The binder in this run covered a long stretch of the surface of orotate phosphoribosyltransferase, an enzyme of pyrimidine biosynthesis. At one end, strands and loops presented a largely hydrophobic patch. At the other lay polar loops and a helix, with charged side chains scattered around them.

Target sequence: MTQDPLPPHPSSRGAGPGDGAAHPDRDRLLELVVDLAVVHGRVTLSSGQEADWYIDMRRLTLHHEGAPLVGRVMRQLTGDLRYDVVGGLTLGADPVATAMLHAAAAGEGFLDACVVRKAGKAHGLQRRIEGPDVAGRAVLVVEDVSTTGSSPLTAVEALREAGAEPVAVAVVVDRGGRAAVEEAGLEYRAAFTLADLGLQ

Starting binder: MEDEKEENEEEREFVEAFFREALEEFEDLAVFLEIAIKEKEKAGDNSDESEELKKIIKNLRKQLEDQFKEIVHLAKLLKEMDQ

The binder's first helix made most of the contacts, from the patch around target V43 and Y54 to the helix bearing target S150 and E157. Its second helix met the target at T44, L45 and S46. Every structure and outcome here was computed, and none was measured. Each candidate was compared with the parent sequence, the leading design at the time.

## Candidate 1: F14L+D28N+E70Q

Binder F14 lay against target residues 39–43 and 52–54, D28 formed a salt bridge with target K118, and E70 hydrogen-bonded to target S46. Changing all three left predicted affinity about level. The binder shifted, but L14 reached the same residues, N28 hydrogen-bonded to K118, and Q70 kept the bonds to S46. These similar side chains apparently covered the old roles.

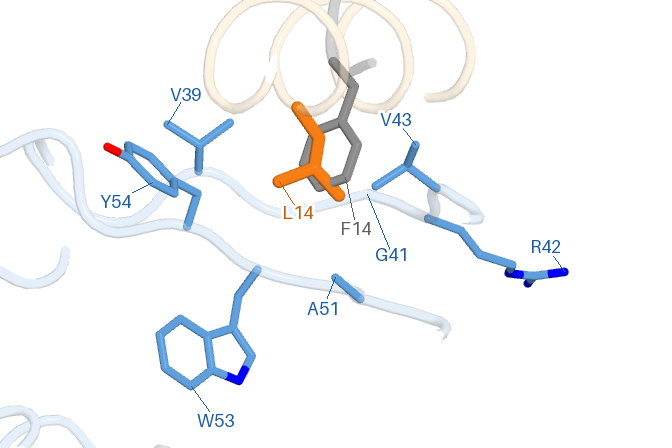
F14L near target V39, V43, W53 and Y54, with the old side chain gray, the new one orange and target residues blue. Each close-up shows one of several predicted models, with close polar atoms joined by dashes; the text goes by what most predictions agree on, which may be fewer bonds.

## Candidate 2: F18Y+E21D+F32H

Binder F18 sat among target V43, L45, A51, W53 and Y54, while E21 paired with target R175 and F32 rested on target S150, L153 and T154. The model found binding about as likely as before. Y18 added a hydrogen bond to the W53 backbone and H32 made one to S150, but D21 lost the salt bridge. Gains and losses may have canceled.

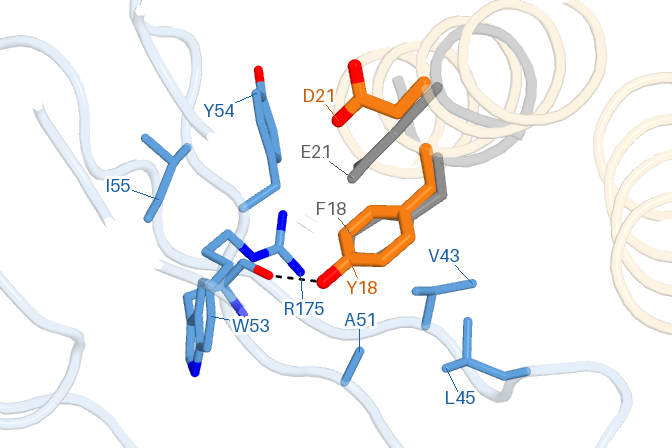
F18Y and E21D with target V43, L45, W53, Y54 and R175.

## Candidate 3: K69M+E70A

Binder K69 only grazed target S46, whereas E70 bonded to its side chain and backbone and leaned on target L45. This candidate came out far behind in the prediction, with no reliable placement of the binder. Alanine cannot make those hydrogen bonds, but there were no new contacts to inspect, and either change could have been responsible.

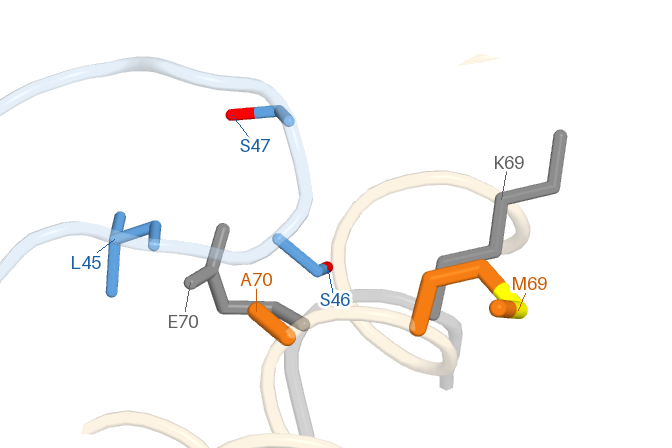
K69M and E70A beside target L45, S46 and S47.

## Candidate 4: K38A

Binder K38, in the first helix, had no lasting contact with the target. Predicted binding was essentially unchanged. Alanine made no contact either, suggesting that the lysine contributed little.

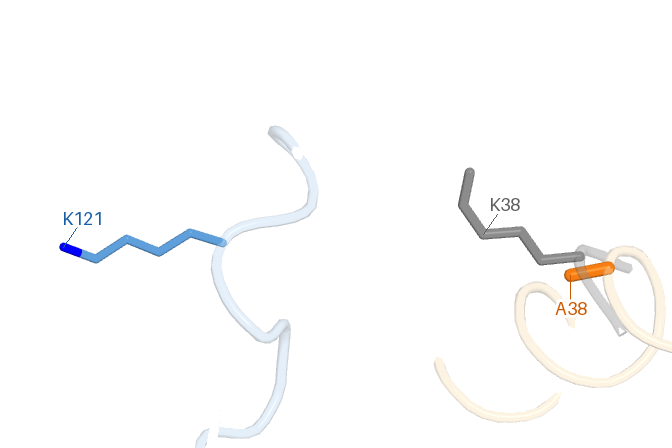
K38A with target K121.

## Candidate 5: E70Q

This change altered only binder E70, the partner of target L45 and S46. The candidate drew level in the prediction. Glutamine still touched L45 and hydrogen-bonded to S46, so the negative charge seemed dispensable.

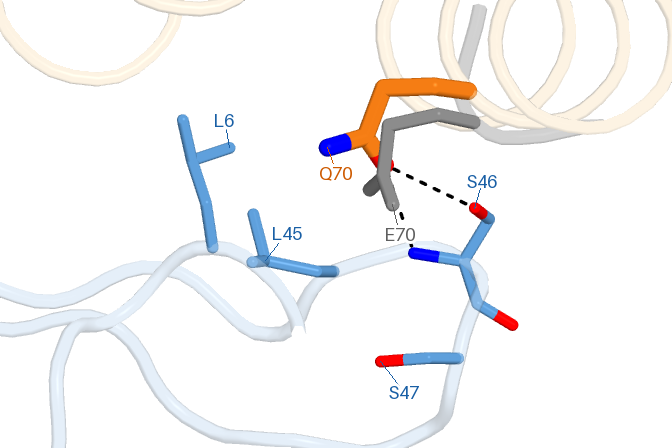
E70Q near target L45, S46 and S47.

## Candidate 6: F18V+D28A

Binder F18 filled the patch between target V43 and Y54, and D28 paired with target K118. Replacing both was predicted to diminish binding. V18 reached only V43, and A28 touched target T148 instead of K118. Lost hydrophobic contact, the lost salt bridge or both could account for the decline.

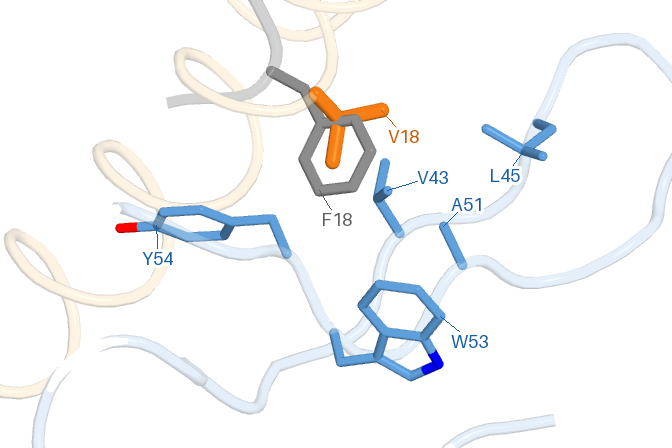
F18V among target V43, L45, A51, W53 and Y54.

## Candidate 7: A17V

Binder A17 rested against target Y54. With valine there, predicted affinity hardly moved. V17 still met Y54, while binder F14, F18 and E21 lost their contacts with target V39, W53 and R175, respectively. The extra bulk seemed to fit without offering any advantage.

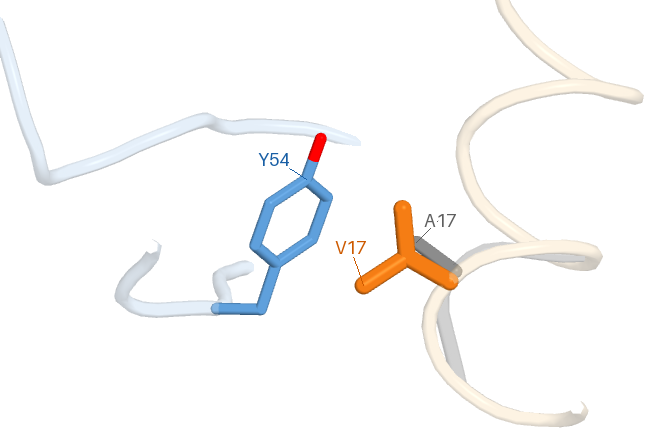
A17V next to target Y54.

## Candidate 8: A17V+K42A+L74E

Besides binder A17 at target Y54, these changes involved K42, which brushed target E161, and L74, which brushed target V43. The candidate was far less likely to bind, by the model, and had no trustworthy docked position. Since A17V alone was tolerated, suspicion fell on the other changes. A charge replacing leucine near a hydrophobic patch is a plausible cause, though L74E was never tested alone.

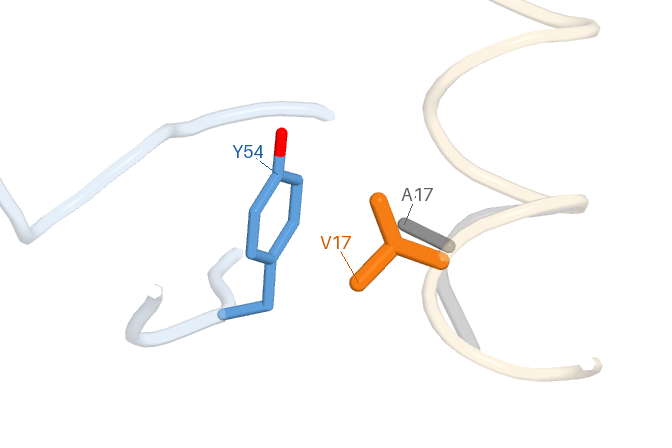
A17V, one of this candidate's changes, with target Y54.

## Candidate 9: F32Y+I56R

Binder F32 lay on target S150, L153 and T154, while I56, in the second helix, had no regular partner on the target. The pair was predicted to boost binding, and the candidate became the parent sequence. Y32 kept S150 and L153, and R56 lightly touched target A184. These contacts do not explain the gain, and neither change can be credited separately.

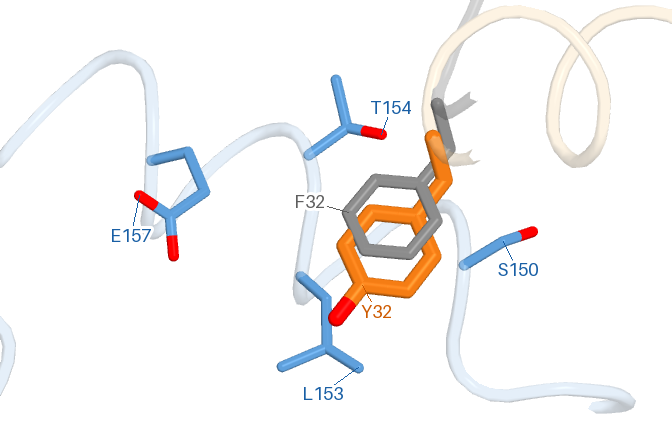
F32Y against target S150, L153, T154 and E157.

## Candidate 10: A17G

Binder A17 still pressed its methyl group against target Y54. Removing that group put the candidate ahead in the prediction, and A17G was carried forward. Glycine scarcely touched Y54, but binder E21 now lay against that ring, leaving target R175 and approaching the negative target D56. Glycine usually destabilizes a helix, yet here the extra room may have let the helix settle better over Y54.

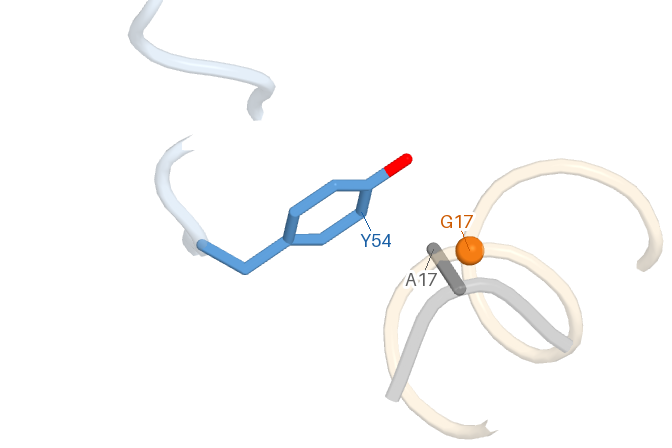
A17G beside target Y54.

## Candidate 11: Y32R

Binder Y32 covered target S150 and L153. With arginine in its place, predicted affinity was much lower. R32 kept both contacts and added a hydrogen bond to S150 and a salt bridge to target E157, while binder L29 and I35 lost contact with target T148 and T154. A flexible, charged chain was perhaps a poor substitute for a ring, however attractive its new bonds looked.

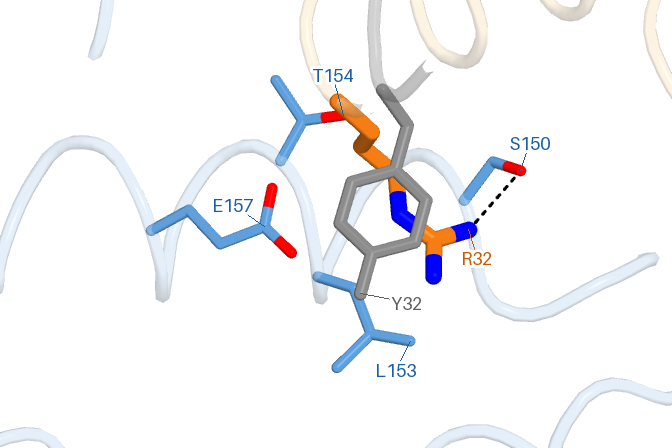
Y32R with target S150, L153, T154 and E157.

## Candidate 12: E39A+L60V+E70H

Binder E39 sat near the similarly charged target E157 and E161, L60 skimmed target S150, and E70 bonded to target S46. The prediction showed no real difference. A39 removed the charge, V60 still skimmed S150, and H70 made no consistent contact. Either the S46 bonds were not essential or reduced repulsion offset their loss, so those bonds alone may not explain candidate 3.

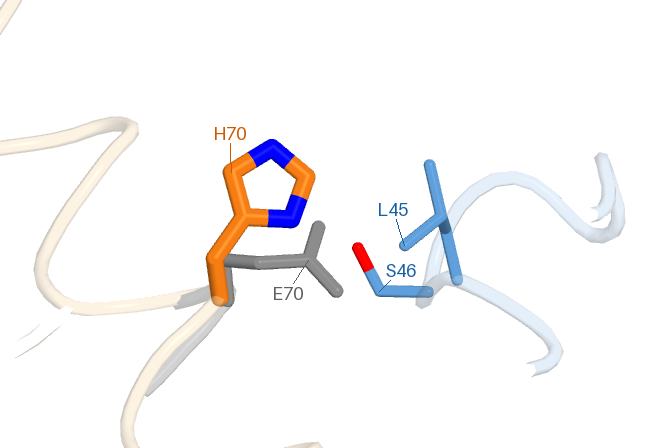
E70H near target L45 and S46.

## Candidate 13: E24D+D28H+L29A

Binder E24 and D28 formed salt bridges with target R58 and K118, respectively, and L29 touched target T148. The candidate finished even with the parent sequence in the prediction. D24 hardly reached R58, H28 moved onto target S151, and A29 only grazed target S150. Binder E21 took over the bridge to R58, which may have cushioned the losses.

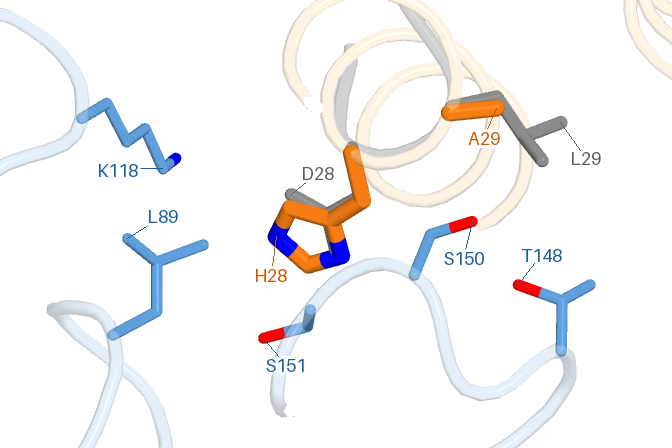
D28H and L29A with target K118, T148, S150 and S151.

## Candidate 14: E21N+D28H+L29N

Binder E21 lay on target Y54 near the negative target D56, D28 paired with target K118, and L29 touched target T148. Predicted affinity was higher, and all three changes entered the parent sequence. N21 removed the charge near D56, H28 rested on target S151, and N29 hydrogen-bonded to T148 and target S150. Candidate 13 also carried D28H, so the asparagines look the likelier source of the gain, through less repulsion or a better match to the target's hydroxyl-rich surface.

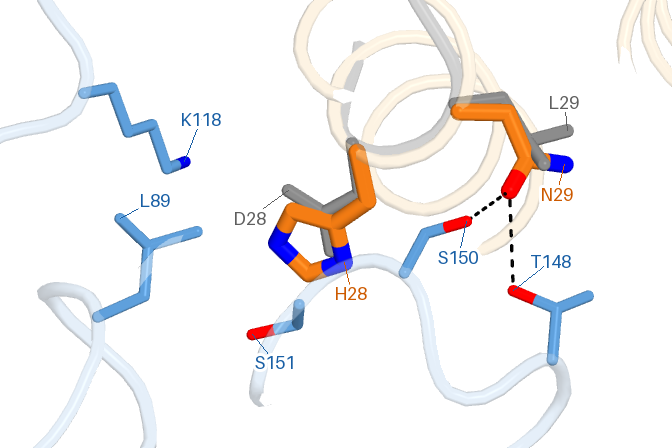
D28H and L29N among target K118, T148, S150 and S151.

## Candidate 15: E11R+F18W+N21D

Binder E11 made no stable contact, F18 lay among target V43, L45, A51 and Y54, and N21 brushed target Y54 and I55. This combination came out behind in the prediction. W18 added contact with target W53 and a bond to its backbone, R11 stayed free, and D21 kept the same faint contacts. Tryptophan's bulk or the restored negative charge may have hurt, but the contacts do not settle it.

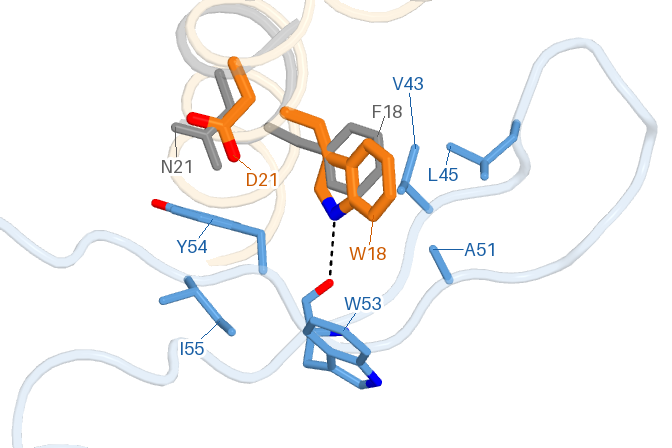
F18W and N21D with target V43, L45, W53, Y54 and I55.

## Candidate 16: E4P

Binder E4 sat near the start of the first helix, clear of the target. Predicted binding held steady. Proline also stayed clear, and was probably tolerated because it disturbs a helix least at its beginning.

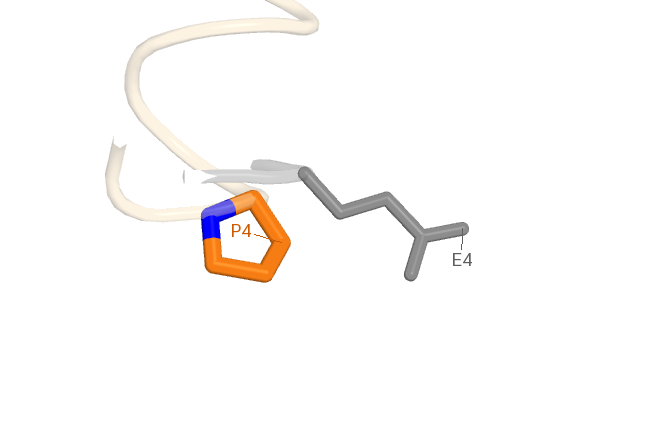
E4P, with no target residue near enough to be drawn.

## Candidate 17: Y32I

Binder Y32 still rested on target S150 and L153. Isoleucine made the binder less likely to bind, by the model. I32 kept S150 but traded L153 for target L89 and S151. Binder H28 gained hydrogen bonds, while E27 lost its bridge to target K118 and N29 its bond to target T148. As with arginine, removing the ring seemed to unsettle neighboring contacts.

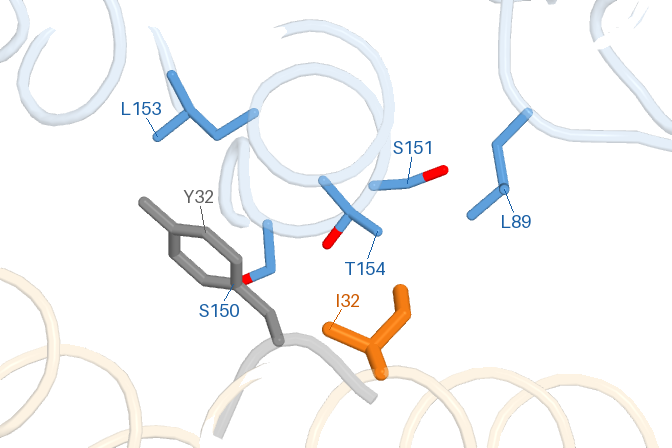
Y32I near target L89, S150, S151 and L153.

## Candidate 18: E11K+F18V

Binder E11 had no fixed partner, and F18 touched target V43, L45, A51 and Y54. Predicted affinity stayed about the same. K11 remained free, and V18 held on to V43 and Y54, whereas in candidate 6 it had reached only V43. A ring at position 18 was evidently not required in this background.

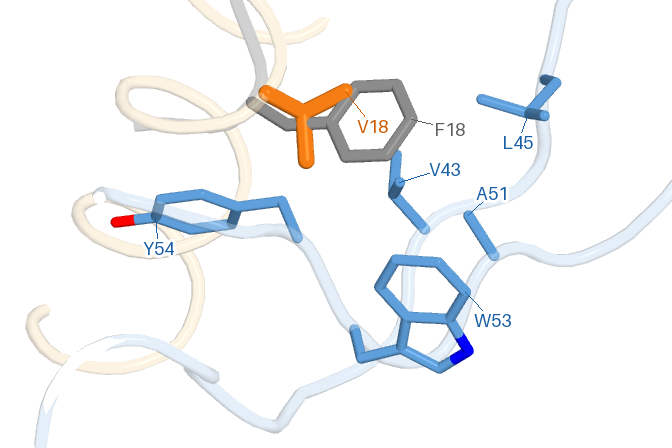
F18V with target V43, L45, A51, W53 and Y54.

## What this target wants

Candidate 14 was the best design overall. It carried A17G+E21N+D28H+L29N+F32Y+I56R and came out far ahead of the starting binder in the prediction, with a confidently modeled interface.

Final binder: MEDEKEENEEEREFVEGFFRNALEEFEHNAVYLEIAIKEKEKAGDNSDESEELKKRIKNLRKQLEDQFKEIVHLAKLLKEMDQ

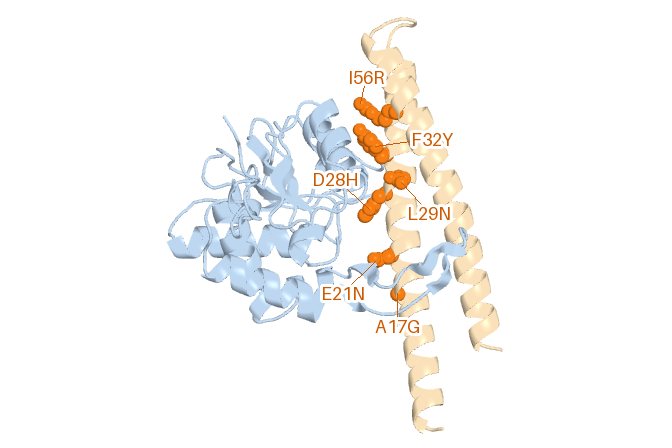
The final complex, with the target pale blue, the binder pale orange and side chains that differ from the start shown as orange spheres.

The predictions favor hydrophobic side chains at binder positions 14, 15 and 18, over the patch around target V43 and Y54. Leucine at 14 and tyrosine or valine at 18 were tolerated in some combinations, but none improved on phenylalanine. Beside target Y54, glycine was preferred at 17, and neutral asparagine at 21 was part of a gain.

Farther along, they favor an aromatic ring at binder position 32, over target S150 and L153, with I35 against target T154. Arginine and isoleucine are best avoided at 32. The polar surface of target T148, S150 and S151 suited binder N29 and H28, while binder E24 and E27 supplied salt bridges to target R58 and K118.

On the binder's second helix, E70 and H73 held the target's T44–S46 segment, and glutamine served equally well at 70. R56 was kept, though its own contribution is unknown. The combinations K69M+E70A and A17V+K42A+L74E are ones to avoid, since each left the model unable to place the binder with confidence.